# Antibody recognition of a YkgJ family cysteine cluster protein

The target is a YkgJ family cysteine cluster protein from Thermodesulfobacteriota, or possibly one domain of it.

Target sequence: MHLTALVKQLQDIYDDFEKAVSGYKAFAVCRAGCAFCCTTVGNVDITTLEGMVIRNHLLTLPQKHRLRLKKALDANRRAKTPGALVPCPFLAADQTCAVYAVRPFSCRRLYSVKTCSADGPVLHREAAVLSETAVAALQRLDNTGYSGHISHILQLLDMPRFRKLYLSGGFDPPEIMEFGKAHGIVINRFTAFGKPLPTIPTQCPGETT

Starting antibody Fv: VH: QVQLQESGAEVMKPGASVKISCKATGYLFEFFFMEWVKQRPGHGLEWIGEIIPFVGRTYYNEKFKGKATFTADTSSNTAYMQLSSLTSEDSAVYYCARLRSSGGYWGQGTTLTVSS VL: DIELTQSPATLSVTPGDSVSLSCRASQSVSNDLHWYQQKSHESPRLLIKYASTLESGIPSRFSGSGSGTDFTLSINSVETEDFGMYFCQQGKERPYTFGGGTKLEIK

Computed backbone of the complex, before any changes:
Amino acid sequence: MHLTALVKQLQDIYDDFEKAVSGYKAFAVCRAGCAFCCTTVGNVDITTLEGMVIRNHLLTLPQKHRLRLKKALDANRRAKTPGALVPCPFLAADQTCAVYAVRPFSCRRLYSVKTCSADGPVLHREAAVLSETAVAALQRLDNTGYSGHISHILQLLDMPRFRKLYLSGGFDPPEIMEFGKAHGIVINRFTAFGKPLPTIPTQCPGETT
Amino acid sequence: QVQLQESGAEVMKPGASVKISCKATGYLFEFFFMEWVKQRPGHGLEWIGEIIPFVGRTYYNEKFKGKATFTADTSSNTAYMQLSSLTSEDSAVYYCARLRSSGGYWGQGTTLTVSS
Amino acid sequence: DIELTQSPATLSVTPGDSVSLSCRASQSVSNDLHWYQQKSHESPRLLIKYASTLESGIPSRFSGSGSGTDFTLSINSVETEDFGMYFCQQGKERPYTFGGGTKLEIK
Repeated sequence: MHLTALVKQLQDIYDDFEKAVSGYKAFAVCRAGCAFCCTTVGNVDITTLEGMVIRNHLLTLPQKHRLRLKKALDANRRAKTPGALVPCPFLAADQTCAVYAVRPFSCRRLYSVKTCSADGPVLHREAAVLSETAVAALQRLDNTGYSGHISHILQLLDMPRFRKLYLSGGFDPPEIMEFGKAHGIVINRFTAFGKPLPTIPTQCPGETT
Repeated sequence: QVQLQESGAEVMKPGASVKISCKATGYLFEFFFMEWVKQRPGHGLEWIGEIIPFVGRTYYNEKFKGKATFTADTSSNTAYMQLSSLTSEDSAVYYCARLRSSGGYWGQGTTLTVSS
Repeated sequence: DIELTQSPATLSVTPGDSVSLSCRASQSVSNDLHWYQQKSHESPRLLIKYASTLESGIPSRFSGSGSGTDFTLSINSVETEDFGMYFCQQGKERPYTFGGGTKLEIK
């Protein structure tokens, strides 16, 4: 098992993205304590590799905290329907993220160059293009894995048979075919351009209005 | 193991063009920036620019716009820099490199000599 | 463009001496400052990344400190293989820039 080496490469992908877009993020209006994306962006998609990082982080938390998060994840899955915008299960009552240190790329790419509205955040166009590169890199790195909504990927990783196969480097898409179709799970190995990101309005900074 | 192998030394006449190659191994070539750096005696190290091959985006130091052009071939994991309208000022050692947080890897350098 | 000023230009020392090399940025680069060693006819070699993080395989006698605009590379007990050029490099914003270098030479 090479999970530690894969996680290091995952962190390298995150770091390269952050450096590449740092100039574009300088125009962001986002501030510490804002949870707009956690409540209004309906699609937090992750890879199974990112899911393992989050899962391992959750195992370091006190048991009472883990149980609360497990209940929140269960409720989120029950409320999640195609197109539904439900609050992130990791959003705490004090408007902080319970997994901020290990947050997935879907959260790391989100910022807004305008005050957020019902249409969600507005990204710089170049940052959106560089986000495509990062998603593709993550899916290529997680070559025997899958991508999908955070609640369903974490559900998949909680299945001991699937988790053992995945951690051994095994690749058996038929084993999860019905689950995958039901929840929009994609196979990383067969994705030509990475999983499509949600359509988010983009704008070039520097307009006078 | 990350390795960057550049093409060999070049001797060129003023006004010509040259294309320097950098073959990358040991990492996911198309998803990371490749940097280009110029070194002349007495002038230190100058960043020329960079390319991210997957989306083909290039970023140039303004000083080198019109002088340098970056391309990449993801099927061969090879980055290229073309230098046009060569002058004696272009005589230098040229490096391909990974300068971002995940690496500090440099090619061996390509010596370019431009003389009449 | 962010200008990096290194001092001194040349530092003459005896093996076993401890030395400090300075790099000053014309504006804040936060911790996005990196140190390279270059020996004659060789490619640069990364020593320190992000001001203070020692690169894998680099001897522990090298250390880096600083943030913002003022940065220091320290070599505790210089060895004969340490002689050569030292450059700082900022990665905070494009165009990325290098300092003019400090030559570490035998006294």

The site is largely helical. One stretch of the target supplies Asp12, Ile13, Asp15, Asp16, Lys19 and Ala20, and another runs from about Val129 to Leu141. Antibody residues are labeled HC (heavy chain) or LC (light chain) and numbered sequentially along each chain; unlabeled residues belong to the target. All structures and binding effects described here, however plausible, are computed rather than measured.

## The first two HC loops and their neighbors

The first mutant is HC F32L/R57I. HC Phe32 rests against Ile13 and Asp16, while HC Arg57 touches Val129 and forms a salt bridge with Glu126. The pair is predicted to improve binding greatly and is carried forward. HC Leu32 keeps both partners, and HC Ile57 only grazes Leu130. HC Leu28 gains contact with Ile13 and Ala137 as HC Ile52 and HC Phe54 lose packing. The smaller leucine may let the first loop settle closer, though neither mutation is tested alone.

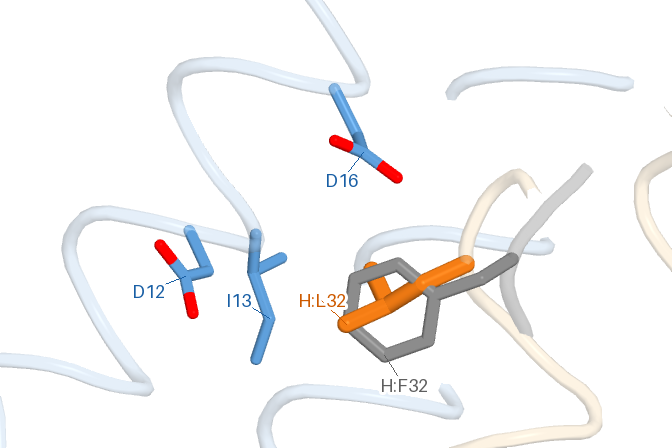
HC F32L beside Asp12, Ile13 and Asp16, with the old side chain gray, the new one orange and target residues blue. Only one of the repeated predictions is pictured each time, with dashes for its possible hydrogen bonds; the text follows the consensus of the predictions, so the two can differ.

HC E50Y/S101D replaces a glutamate paired with Lys19 and a serine with no steady target contact. The computed verdict is strongly destabilizing for binding, and the mutant is dropped. No reliable pose emerges. Losing a salt bridge while adding an acid near Asp15 and Asp16 is a plausible cause.

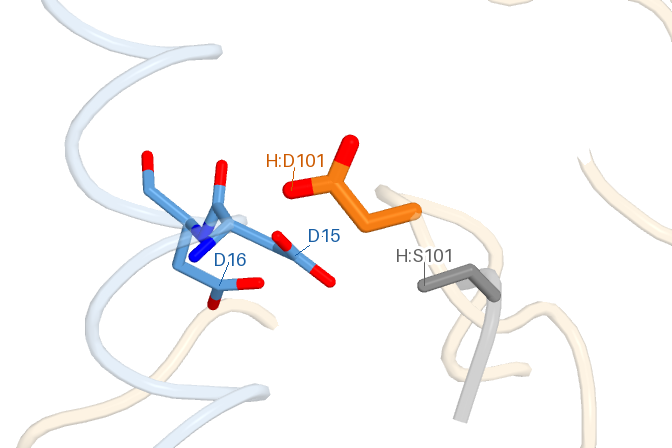
HC S101D, laid onto the earlier design's pose, with Asp15 and Asp16.

HC F31P/V55P removes a ring lying across Thr133, Ala136, Ala137, Arg140 and Phe193, and a valine that brushes Thr133. The modeled complex suggests little change in binding, so the best design so far stands. HC Pro31 retains only Ala137, and HC Pro55 skims Val129 and Thr133. New contacts elsewhere, including a hydrogen bond from HC Tyr59 to the Ala20 backbone, may compensate.

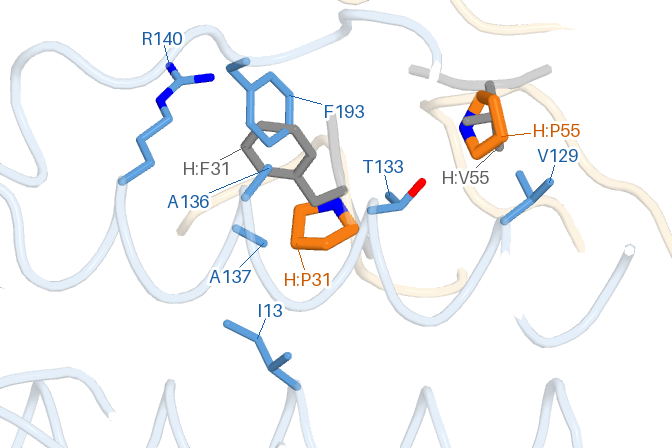
HC F31P/V55P with Val129, Thr133, Ala136, Ala137, Arg140 and Phe193.

In HC E30W/R100W, the outgoing glutamate pairs with Arg140. The outgoing arginine hydrogen-bonds to the Asp15 backbone and lies against Lys19 despite their like charges. For binding, the change is predicted to be very harmful, and it is discarded. The complex cannot be placed with confidence, perhaps because two bulky indoles displace polar interactions.

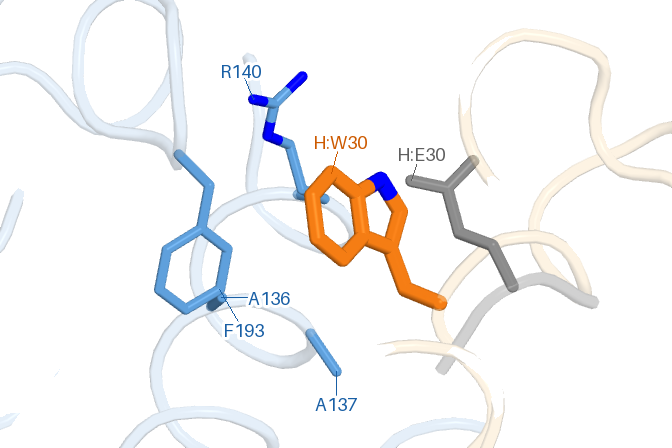
HC E30W with Ala136, Ala137, Arg140 and Phe193.

## Across the two chains

HC F31Y/LC R94Y adds a hydroxyl to the ring spanning Thr133 to Arg140 and replaces an arginine lightly touching Lys19 and Ala20. It probably impairs binding, by prediction, and is not kept. HC Tyr31 misses Phe193, LC Tyr94 remains marginal, and the bridge from HC Glu30 to Arg140 disappears. Disturbance around Arg140 may explain the decline.

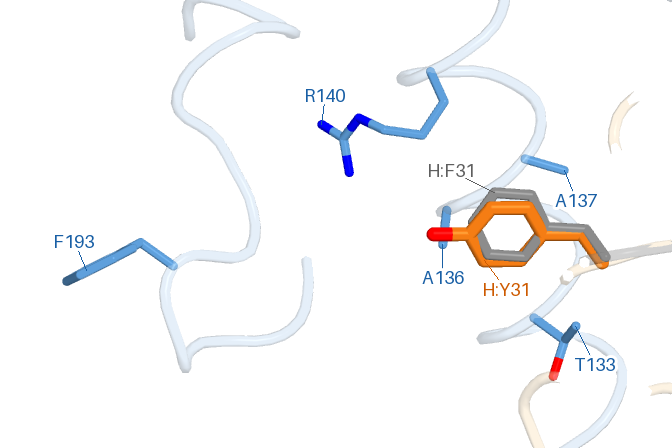
HC F31Y with Thr133, Ala136, Ala137, Arg140 and Phe193.

HC F33M/LC Y50G alters a phenylalanine packed against Asp16, Lys19 and Ala20, and a tyrosine that just reaches Asp15. The predicted verdict is neutral for binding, and neither mutation is adopted. HC Met33 preserves the packing and a backbone hydrogen bond to Asp16, suggesting that a flexible nonpolar chain can stand in for the ring. LC Gly50 makes no steady contact, and HC Glu50 loses its bridge to Lys19.

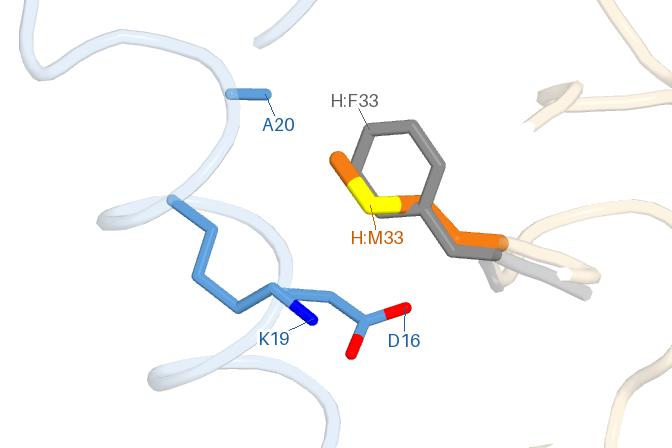
HC F33M with Asp16, Lys19 and Ala20.

HC Y59M/LC R94Y changes two peripheral residues: both graze Ala20, and the arginine also grazes Lys19. Modeling suggests looser binding than in the best design so far, which stays. Neither replacement holds a target contact, and HC Phe31 loses Phe193. Both mutants containing LC R94Y fare worse, which casts suspicion on it without isolating it.

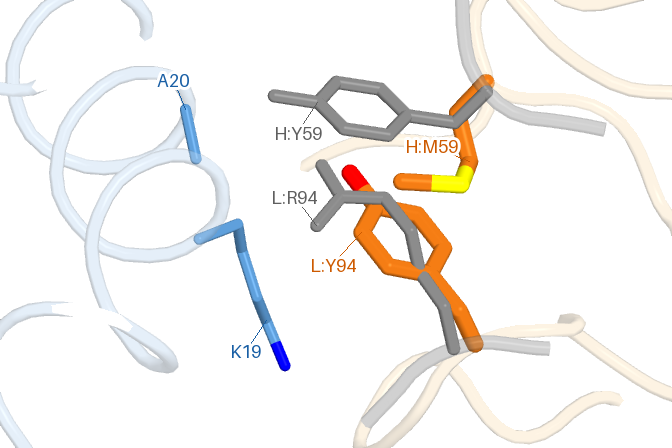
HC Y59M/LC R94Y with Lys19 and Ala20.

HC G26Q/LC Y50K replaces a glycine without steady target contact and the tyrosine beside Asp15. The pair is expected to be very harmful to binding and is set aside. There is no dependable pose, and the sparse original contacts do not explain the loss.

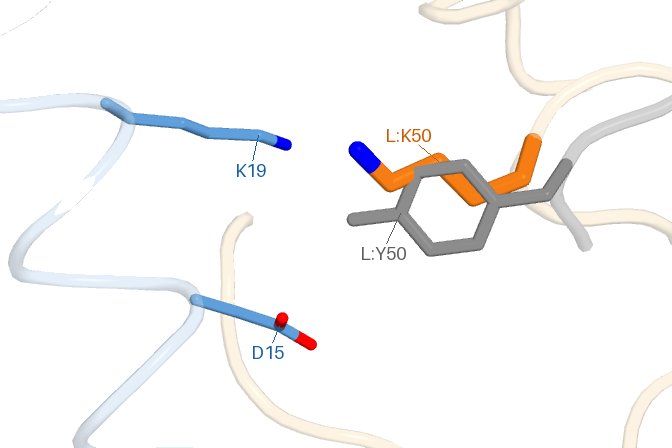
LC Y50K with Asp15 and Lys19.

## Around Lys19 and Arg140

HC G26L/LC Y96D changes the same glycine and a tyrosine that leans on Lys19. It is predicted to improve binding, and both mutations are carried forward. LC Asp96 forms a salt bridge with Lys19. HC Leu26 has no steady partner, but neighboring HC Tyr27 now packs against Arg140 and hydrogen-bonds to its backbone. Charge pairing, a shifted loop or both could account for the gain.

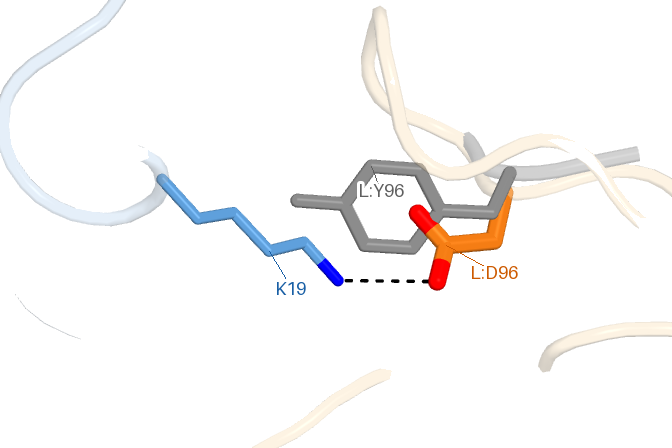
LC Y96D with Lys19.

HC E30L/E35D alters two glutamates, bridged to Arg140 and Lys19 respectively. The computed verdict is strongly destabilizing for binding, and the glutamates stay. No trustworthy pose is found. Leucine cannot pair with a charge and aspartate has a shorter reach, so both bridges may suffer.

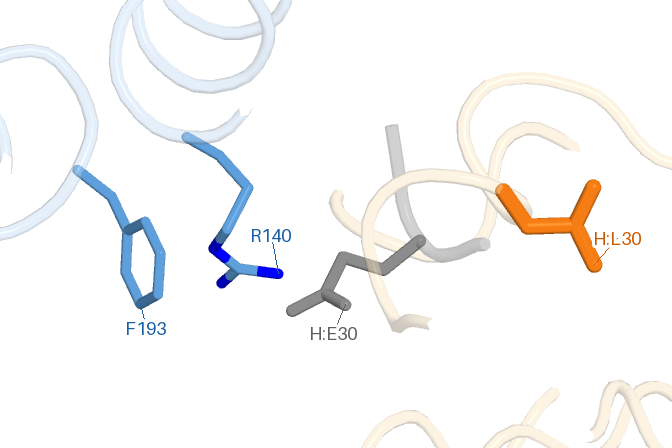
HC E30L, laid onto the earlier design's pose, with Arg140 and Phe193.

HC F31L/LC D96L puts leucines in place of the ring over Thr133 to Arg140 and the aspartate paired with Lys19. Modeling suggests much looser binding, and the mutant is rejected. Its pose is uncertain. Because a mutant with HC Pro31 was tolerated, losing the charge beside Lys19 seems the likelier cause.

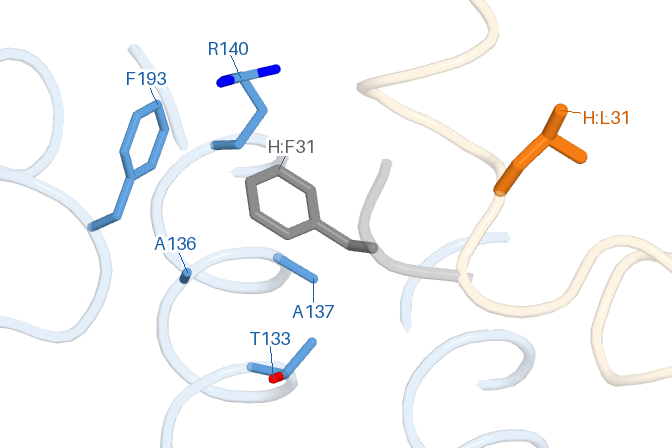
HC F31L, laid onto the earlier design's pose, with Thr133, Ala136, Ala137, Arg140 and Phe193.

## Packing against the helices

HC L32F/V55L restores phenylalanine where leucine meets Ile13 and Asp16, and enlarges a valine skimming Val129 and Thr133. For binding, this is predicted to be very harmful, and it is not kept. The model settles on no clear pose. The result fits a preference for HC Leu32, although the starting design accommodated the ring and HC V55L may contribute.

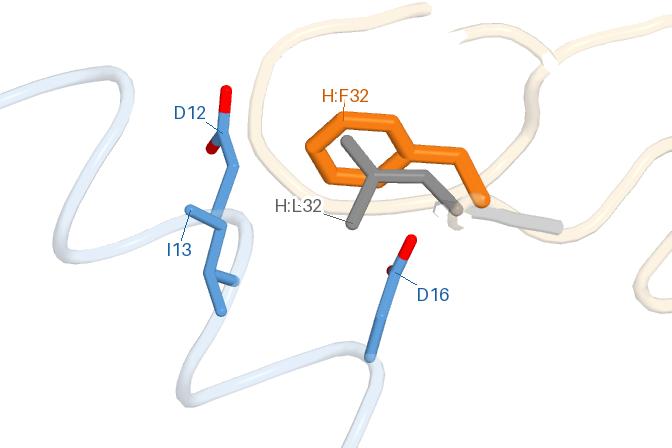
HC L32F with Asp12, Ile13 and Asp16.

HC Y27F/F33W changes the tyrosine bonded to the Arg140 backbone and the ring covering Asp16, Lys19 and Ala20. It is expected to impair binding severely and is dropped. With no reliable pose, a lost hydrogen bond and crowding by tryptophan remain conjectures.

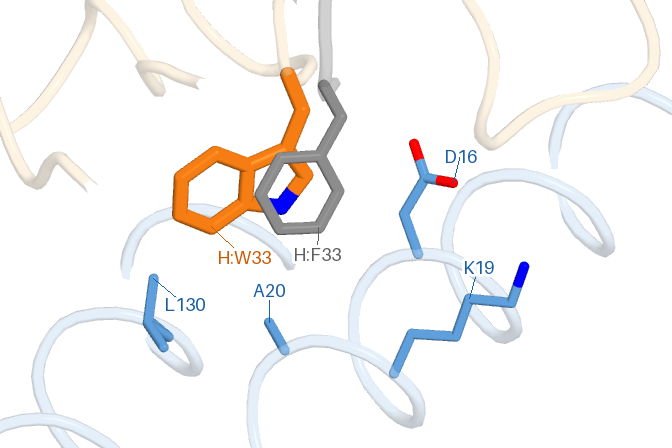
HC F33W with Asp16, Lys19, Ala20 and Leu130.

## The second HC loop and the Lys19 surroundings

HC E50S/F54Y replaces a glutamate bridged to Lys19 and a phenylalanine touching Thr133 and Phe193. The predicted verdict is stabilizing for binding, making this the best design so far. HC Ser50 has no steady contact, and HC Tyr54 keeps Thr133. Lys19 also loses its bridge to HC Glu35, but retains LC Asp96 and gains a hydrogen bond to the LC Gly91 backbone. Burying several acids around one lysine costs hydration, so a single acidic partner may suit it better.

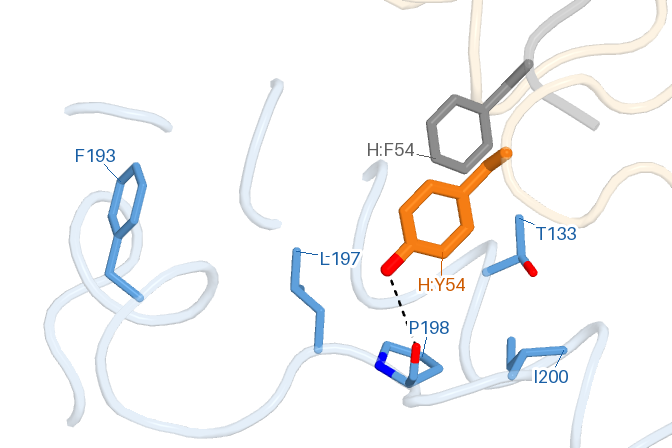
HC F54Y with Thr133, Phe193, Leu197, Pro198 and Ile200.

HC F33N/LC G91W changes the ring over Asp16, Lys19 and Ala20, and the glycine now bonded to Lys19. The modeled complex suggests far looser binding, and the mutant is discarded. HC Asn33 hydrogen-bonds to Asp16 but gives up the packing, while LC Trp91 touches Asp15 instead of bonding to Lys19. HC Arg98 also loses its bridge to Asp16. A new bridge from LC Glu55 to Lys8 apparently cannot repay these losses.

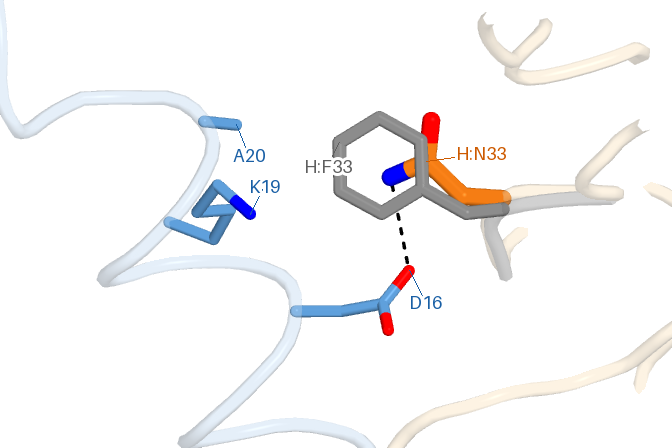
HC F33N with Asp16, Lys19 and Ala20.

HC G56F/Y59N replaces a glycine with no steady contact and a tyrosine brushing Ala20 and Leu130. For binding, the pair is predicted to be roughly inconsequential, and it is not adopted. Neither new residue engages the target. Lys19 regains HC Glu35 but loses hydrogen bonds with LC Gly91 and LC Arg94, changes that may offset each other.

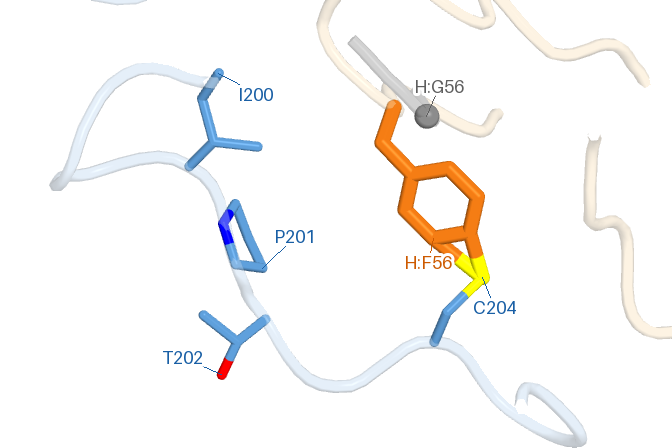
HC G56F with Ile200, Pro201, Thr202 and Cys204.

## The interface as a whole

The best design overall carries HC G26L/F32L/E50S/F54Y/R57I and LC Y96D. It is predicted to bind far better than the starting antibody, with a confidently modeled interface.

Final sequence: VH: QVQLQESGAEVMKPGASVKISCKATLYLFEFLFMEWVKQRPGHGLEWIGSIIPYVGITYYNEKFKGKATFTADTSSNTAYMQLSSLTSEDSAVYYCARLRSSGGYWGQGTTLTVSS VL: DIELTQSPATLSVTPGDSVSLSCRASQSVSNDLHWYQQKSHESPRLLIKYASTLESGIPSRFSGSGSGTDFTLSINSVETEDFGMYFCQQGKERPDTFGGGTKLEIK

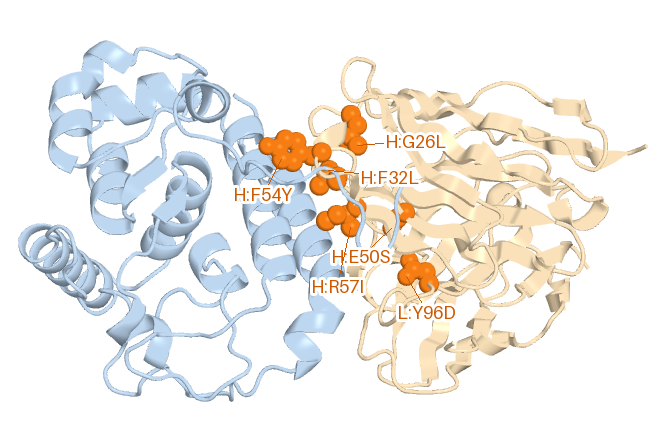
The final complex, with the target pale blue, the antibody pale orange and side chains that differ from the start as orange spheres.

The predictions favor a first HC loop that spans both helical stretches with nonpolar side chains: HC Leu28 and HC Leu32 on Ile13, HC Phe31 along Thr133 to Arg140, and HC Phe33 over Asp16, Lys19 and Ala20. Methionine appears acceptable at HC position 33, as does proline at HC position 31.

They also favor specific polar partners around that packing. Arg140 takes HC Glu30 and HC Tyr27, Asp16 takes HC Arg98, and Asp12 takes HC Ser102. Lys19 pairs with LC Asp96, supported by hydrogen bonds from LC Gly91 and LC Arg94.

Since all mutations came in pairs, the cautions are provisional. The predictions disfavor nonpolar replacements for HC Glu30 or LC Asp96, phenylalanine at HC position 32, tryptophan or asparagine at HC position 33, and aromatic rings at LC positions 91 and 94.